# Shaping a minibinder against ribosome-binding factor A

A loop methionine is the most distinctive residue of this site on ribosome-binding factor A from Actinomycetota. Its flexible, greasy side chain lies beside a threonine-bearing strand, with charged residues farther out.

Target sequence: MSSQRVRRVNEALRAILAERLTELADPRLGMVTITEVRATPDLQRAEVFYTVLPDDEETRASTAEALDSAVGRLRWHVGAEMRLKRVPTLHFTEDPVPAHGRRIDDLIEETKAQRDDDA

Starting minibinder, 82 residues: GLSPEILREQEQAVENSNTIYEAVAAMKRAFEKLMRQVHADTPGGEAAKKRAKKAAFRDFKATHDKLQEKMRAKRTRLRALQ

Predicted starting complex, target first:
Amino acid sequence: MSSQRVRRVNEALRAILAERLTELADPRLGMVTITEVRATPDLQRAEVFYTVLPDDEETRASTAEALDSAVGRLRWHVGAEMRLKRVPTLHFTEDPVPAHGRRIDDLIEETKAQRDDDA
Amino acid sequence: GLSPEILREQEQAVENSNTIYEAVAAMKRAFEKLMRQVHADTPGGEAAKKRAKKAAFRDFKATHDKLQEKMRAKRTRLRALQ
């Protein structure tokens, strides 16, 4: 599959998944935004990157559980809407980007605080 | 319901961002503003404020989900015209 075709498939997957996520009535879900989808060229696997609000640890954990529970339903919608030769398995991973710049600053601050505690 | 200010910020985040990451950052700012406003505007102790924030989050999420649905429908219609 060409890189252009893979990009179009990834964009379609993201759009379908984003829409179908809004239809889930799982109270464990926070507000999820799918930021990127990376399918393998053979369509066996798709990595689905997301952010969640609120971004506290409890909501992040409950959201991950809810997404894992929904994989079968979401995958069914992909198969129904895209008519792919193979429907990829979906693997949800939290996207560390958009906090990238703040994470660097946070790491600097954490290192400074850890040094003080060790002293 | 959400204040007109927060609704406008959600709409701008959905409609005006050039990248998904700009949209996420803008939406996070709108959410944080909403939480601060609800905290300040809700009388009573921390339990009452927490309940109000939870209710406001549900409205925020529902509004965001409707905006995303509208934008998908608009993009689909525009592609059909091309």

All structures, and all judgments of whether an edit raised, lowered or preserved binding, were computed rather than measured.

At the start, binder helix 2 lay across target Thr33, Thr35 and Leu53, while helix 3 gathered around target Met31 and reached Glu19. Each candidate was ranked against the working design, meaning the best sequence up to that point.

## 1. K61N + H64S

As far as predicted binding went, K61N + H64S was severely detrimental. On binder helix 3, Lys61 had rested against target Gly30 and Met31, and His64 against Met31. The candidate could not be placed reliably on the target. Shorter polar side chains plausibly left the methionine poorly covered, though neither edit was tested alone.

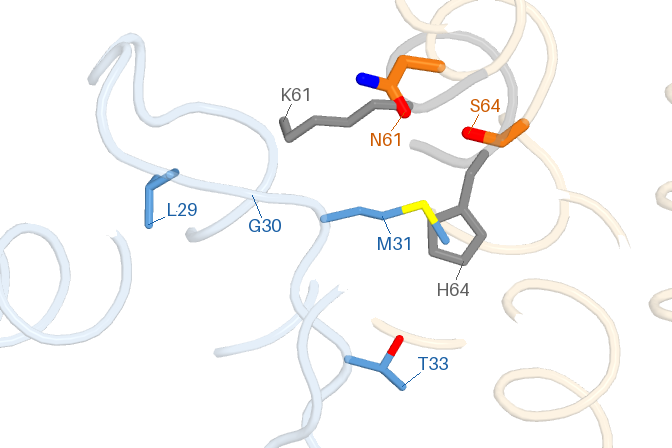
K61N + H64S laid onto the earlier design's pose, with old side chains gray, new ones orange, and target Leu29, Gly30, Met31 and Thr33 blue. Dashes in these pictures mark polar contacts in a single prediction; the discussion ignores those that don't recur across predictions.

## 2. L81Q

Binding was modelled for L81Q, which neither helped nor hurt. At the end of binder helix 3, neither leucine nor glutamine made lasting contact with the target, which probably explains the indifference despite a shift in pose. The starting sequence remained the working design.

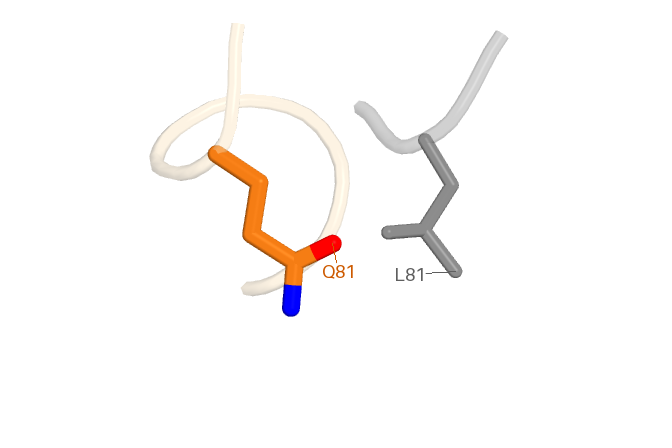
L81Q, with the old binder laid onto the new pose and no target residue near enough to draw.

## 3. I20Y + H64I

For binding to the target, I20Y + H64I was predicted to be highly detrimental. Binder Ile20, on helix 2, had sat against target Thr33 and Thr35, and binder His64 against target Met31. No trustworthy arrangement emerged for the candidate. Tyrosine may have crowded the strand, or branched isoleucine may have substituted poorly for a flat ring.

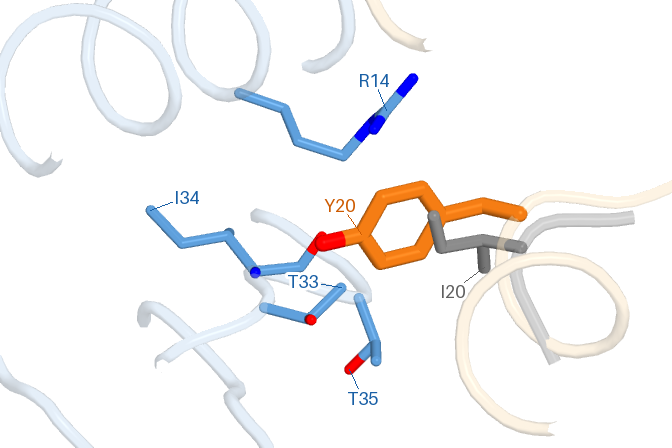
I20Y laid onto the earlier design's pose, beside target Arg14, Thr33, Ile34 and Thr35.

## 4. K28L

Versus the working design, the K28L candidate was predicted to be the weaker binder. Lys28, on binder helix 2, had leaned on target Leu53 and formed a salt bridge with Asp55. Leucine only grazed target Leu53 and Pro98, the pose moved, and binder Asp65 left target Thr22. Lysine's combination of reach and charge probably suited this partly greasy, partly acidic patch.

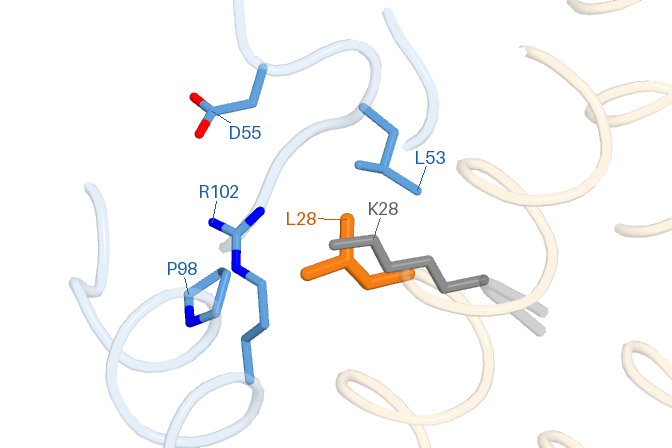
K28L with target Leu53, Asp55, Pro98 and Arg102.

## 5. Y21F

The Y21F candidate's affinity was estimated to be lower than the working design's. Tyr21, on binder helix 2, had contacted target Thr35, Asp95 and Val97 and hydrogen-bonded to Asp95. Phenylalanine merely brushed Val97, and in the altered pose binder Arg72 lost its salt bridge to target Glu19. Since only a hydroxyl was removed, that group probably held the ring in place.

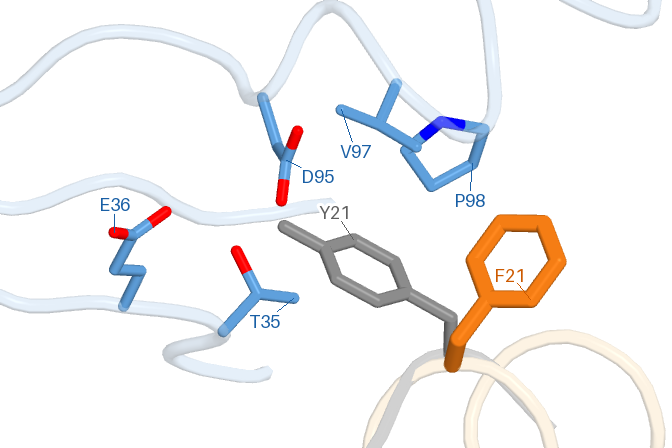
Y21F among target Thr35, Glu36, Asp95, Val97 and Pro98.

## 6. E69I

Think of E69I as a predicted upgrade to binding. Neither side chain at this helix 3 position touched the target consistently, so direct contacts did not explain the gain. As the binder resettled, its Phe31 met target Met31 and its His64 hydrogen-bonded to target Thr33, while its Met27 and Phe57 lost their packing against target Met31 and Leu53, respectively. The benefit may have come from this reseating. E69I was carried forward.

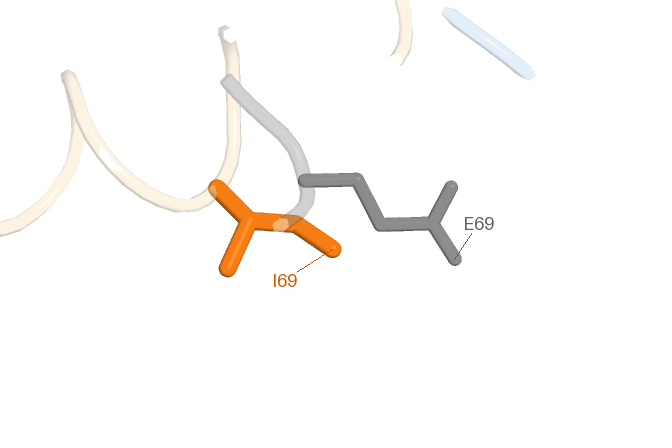
E69I, with the old binder laid onto the new pose and no target residue within drawing range.

## 7. F60Y + M71G

In terms of computed binding, F60Y + M71G was very damaging. On binder helix 3, Tyr60 kept phenylalanine's contact with target Met31, while Gly71 gave up methionine's light touch on target Arg14 and Thr33. The pose changed, and the contacts that binder Phe31 and His64 had just gained disappeared. Glycine may have loosened the helix, or the added hydroxyl may have disturbed a greasy cluster.

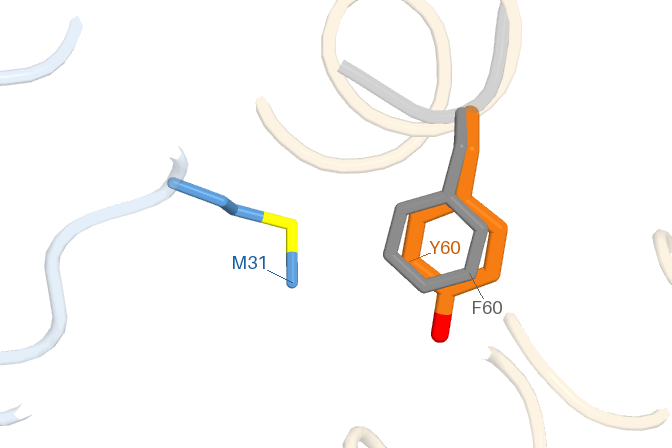
F60Y beside target Met31, with the old binder laid onto the new pose.

## 8. I20M

Modelling indicated that I20M hurt binding badly. Binder Met20 retained target Thr35 but not Thr33. The pose shifted, neighbouring Tyr21 traded target Thr35 and its hydrogen bond to Asp95 for contact with Gly101, and binder Phe31 left target Met31. A compact side chain branched near the backbone probably seated helix 2 better than a long, flexible one.

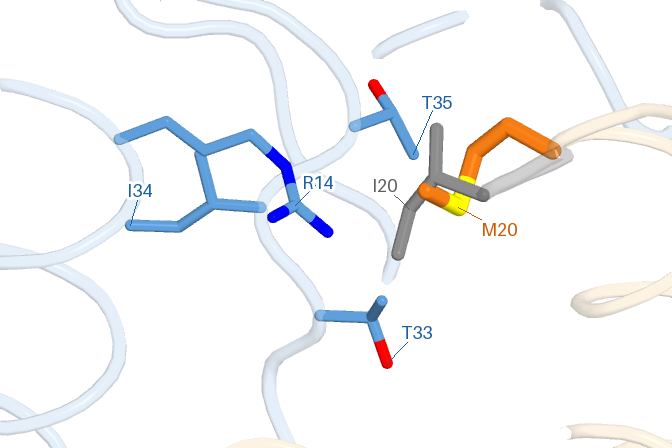
I20M with target Arg14, Thr33, Ile34 and Thr35.

## 9. A23F + R72L

For predicted binding, A23F + R72L was beneficial. On binder helix 2, Ala23 had made no stable contact, whereas Phe23 reached target Thr33. On helix 3, Arg72 had made a backbone hydrogen bond with target Arg14, touched Ala15 and paired with Glu19; Leu72 instead lay against Arg14. The new pose also put binder Arg75 near that like-charged arginine.

Threonine's methyl group and arginine's carbon chain both offer nonpolar surface, so either edit could have helped. Both entered the working design.

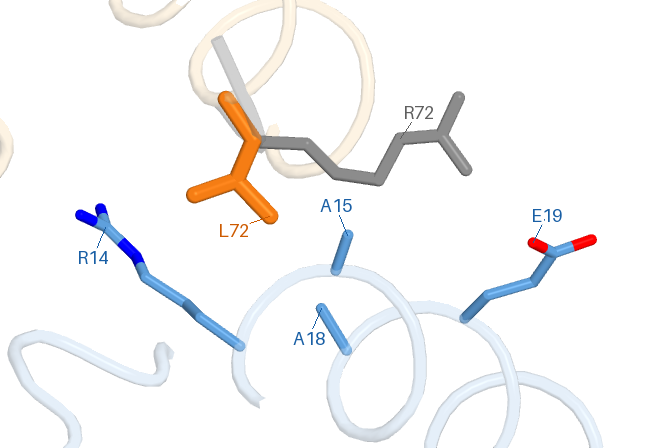
R72L with target Arg14, Ala15, Ala18 and Glu19.

## 10. L72I

Compared with the working design, the L72I candidate was expected to bind about equally well. Binder Ile72 preserved the contact with target Arg14 and added Ala15. The two similarly sized hydrocarbons apparently did the same job, and the extra contact brought no clear benefit. Leu72 stayed.

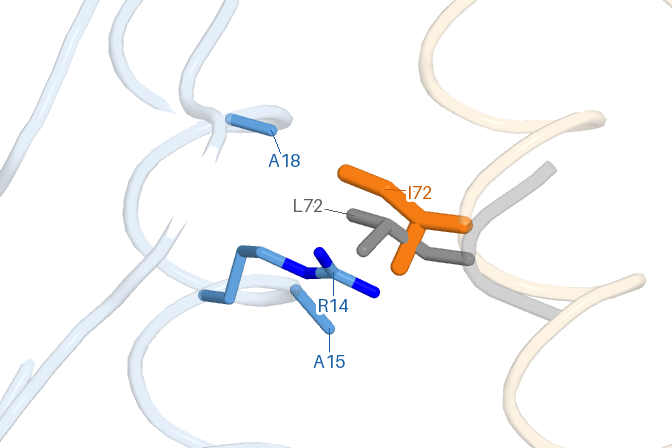
L72I beside target Arg14, Ala15 and Ala18.

## 11. M27S

The M27S candidate's estimated affinity fell below the working design's. At this helix 2 position, methionine and serine both only skimmed target Leu53, and binder Ile69 even gained contact with target Ala18. The contacts left the loss unexplained, although methionine may have supported neighbouring binder side chains or the helix itself.

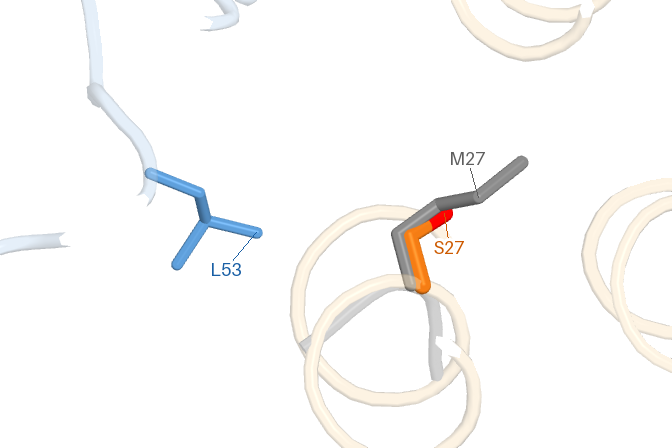
M27S beside target Leu53.

## 12. I20V

I20V is best read as a neutral edit for predicted binding. Binder Val20 held target Thr35 and let go of Thr33, just as methionine had, so losing Thr33 alone was unlikely to explain the I20M result. Valine shares isoleucine's branching near the backbone, which may be what mattered. Ile20 was retained.

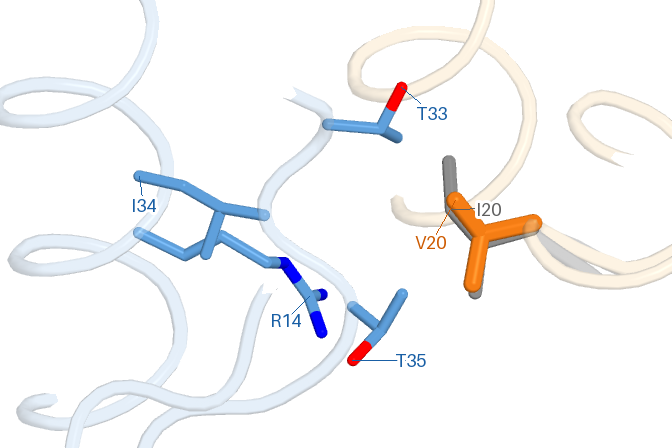
I20V with target Arg14, Thr33, Ile34 and Thr35.

## 13. E32D

As far as modelled binding went, E32D was neutral, and it was not adopted. Neither acid on binder helix 2 engaged the target steadily. The salt bridge from binder Lys28 to target Asp55 vanished without evident cost, suggesting that the K28L penalty involved packing or pose as well as charge.

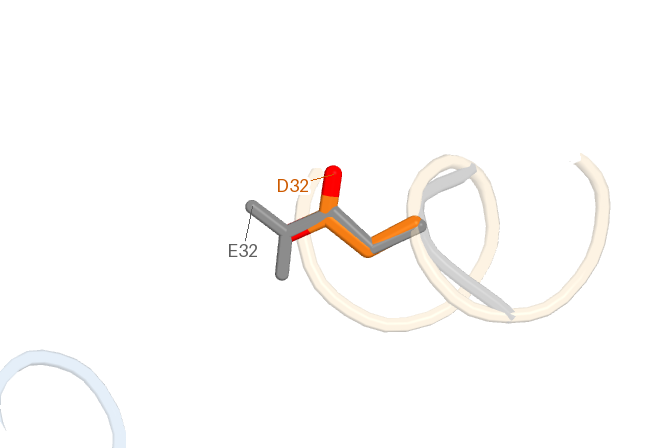
E32D, with the old binder laid onto the new pose and no target residue close enough to show.

## 14. M27Y + L72Y

Binding was computed for M27Y + L72Y, and the pair hurt it. Binder Tyr27, like methionine, only grazed target Leu53. Binder Tyr72 extended leucine's contact with target Arg14 to Ala18 and Ile34, hydrogen-bonding to the Ile34 backbone. However, the pose moved and binder Phe23 came off target Thr33. Accommodating either ring may have cost more than the new contacts returned.

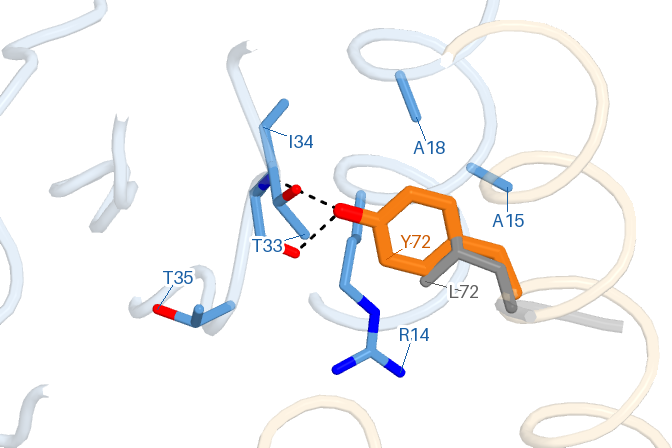
L72Y among target residues including Arg14, Ala18, Thr33 and Ile34.

## 15. V24S + D65L

For binding to the target, V24S + D65L was computed to be detrimental. Val24, on binder helix 2, had nestled against target Thr33 and Thr51; serine offered a hydrogen bond to Thr51 instead. Leu65, on helix 3, touched target Thr22 as aspartate had. Helix 3 gained contacts elsewhere, but binder Phe23 lost target Thr33. Thinner nonpolar cover over the strands is a plausible cause, though D65L may have contributed.

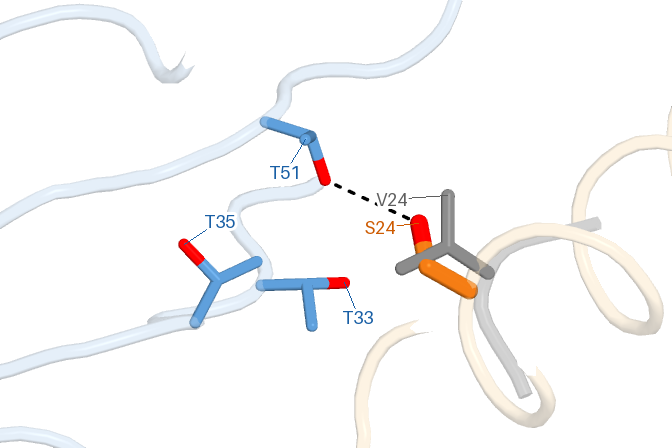
V24S with target Thr33, Thr35 and Thr51.

## 16. K28R + K61L

Against the working design, K28R + K61L was predicted to give a much weaker binder. Binder Arg28 kept target Leu53 and the Asp55 salt bridge but also pressed against positively charged target Arg102. Binder Leu61 kept target Met31 and lost Gly30, while the changed pose separated binder Phe31 from target Met31. Charge repulsion, a poorer fit to the loop, or both could have been responsible.

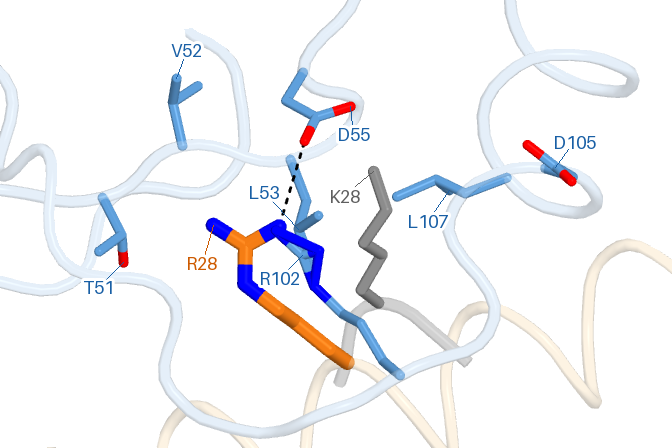
K28R among target residues including Leu53, Asp55 and Arg102.

## 17. R75E

The R75E candidate's affinity was estimated to be higher than the working design's. On binder helix 3, Arg75 had placed a positive charge beside target Arg14, and glutamate turned that encounter into a salt bridge. Binder Thr76 gained packing and a hydrogen bond with target Glu11, and binder Ile69 met target Ala18. These gains apparently outweighed Glu75's proximity to acidic target Glu36. R75E joined the working design.

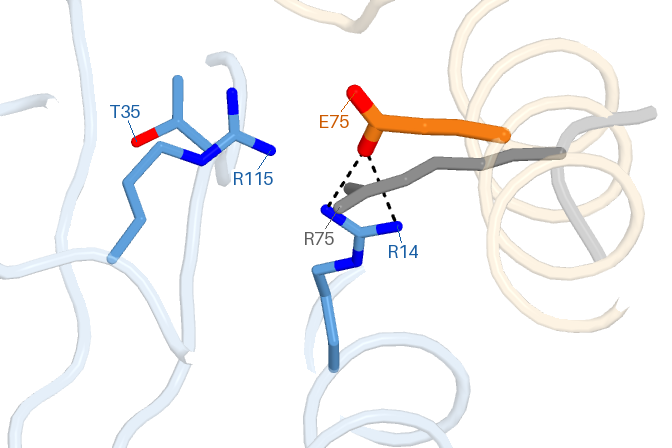
R75E with target Arg14, Thr35 and Arg115.

## 18. F23Y + E75G

Think of F23Y + E75G as a predicted downgrade to binding. Binder Tyr23 still lay on target Thr33, but Gly75 could not replace the salt bridge to target Arg14. Binder Thr76 lost its hold on target Glu11 and Arg14, and binder Arg79 approached like-charged target Arg7. The losses clustered near the glycine, making it the likelier cause, although the edits were not separated.

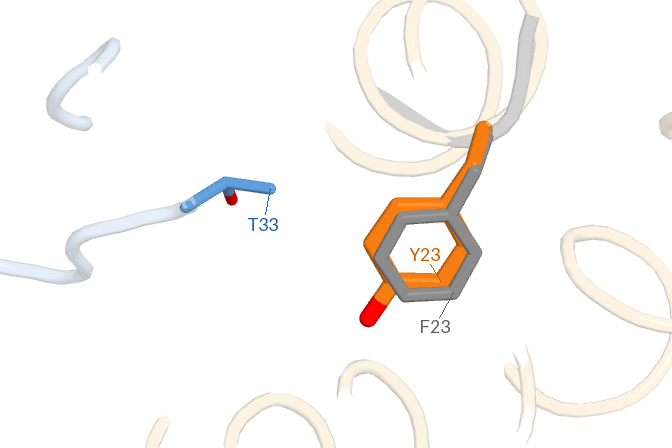
F23Y beside target Thr33.

## 19. T76N

Where predicted binding was concerned, T76N was neutral. On binder helix 3, asparagine preserved threonine's packing against target Glu11 and its hydrogen bond to Arg14. The hydrogen bond to Glu11 disappeared, as did binder Arg79's salt bridge to that residue, so those links seemed dispensable. Thr76 was kept.

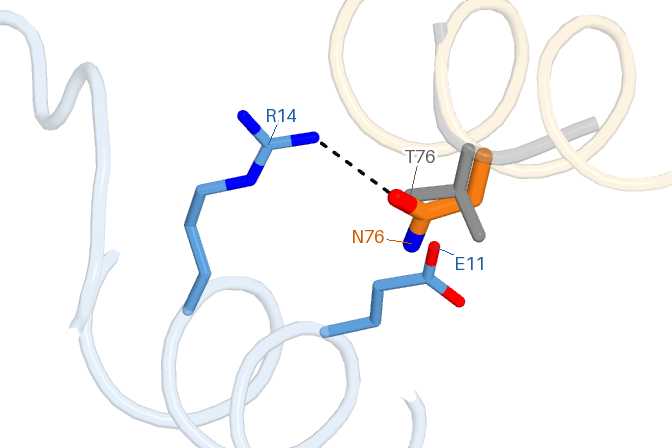
T76N with target Glu11 and Arg14.

## The best design and what the target wants

The best design carried A23F + E69I + R72L + R75E and ranked far above the start in predicted binding, with a confidently modelled interface.

Final sequence: GLSPEILREQEQAVENSNTIYEFVAAMKRAFEKLMRQVHADTPGGEAAKKRAKKAAFRDFKATHDKLQIKMLAKETRLRALQ

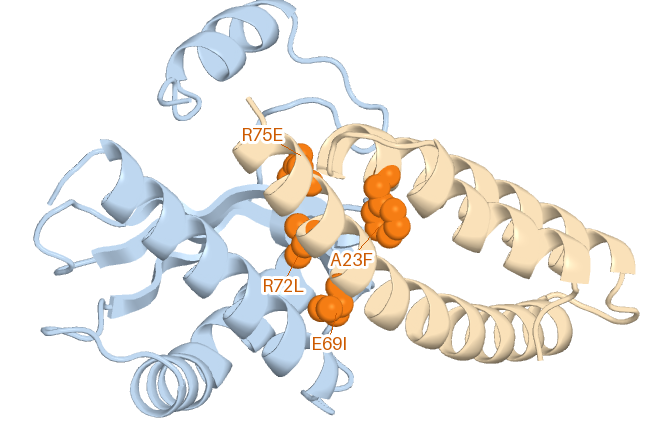
The whole final complex, with the target pale blue, the binder pale orange, and side chains that differ from the start as orange spheres.

The predictions favored close cover around target Met31 and its loop, supplied by binder Phe31, Phe57, Phe60, Lys61 and His64. Along target Thr33 and Thr35, they favored nonpolar binder side chains: isoleucine or valine at 20 and, on the evidence of paired edits, phenylalanine at 23 and valine at 24. Binder Gln68 also hydrogen-bonded to that strand's backbone, though it was never varied.

Elsewhere on binder helix 2, the preferences were tyrosine at 21, with its hydroxyl reaching target Asp95, methionine at 27, and lysine at 28 beside target Leu53 and Asp55. On helix 3, they were isoleucine at 69, leucine or isoleucine at 72 against target Arg14, and glutamate at 75 to complement that arginine's charge.

The predictions argued against a long or bulky residue at binder position 20 and a positive charge at 75. Paired edits also cautioned against glycine in helix 3 and against disturbing the side chains around target Met31. Added contacts did not reliably raise a candidate's rank, particularly when established ones were lost in exchange.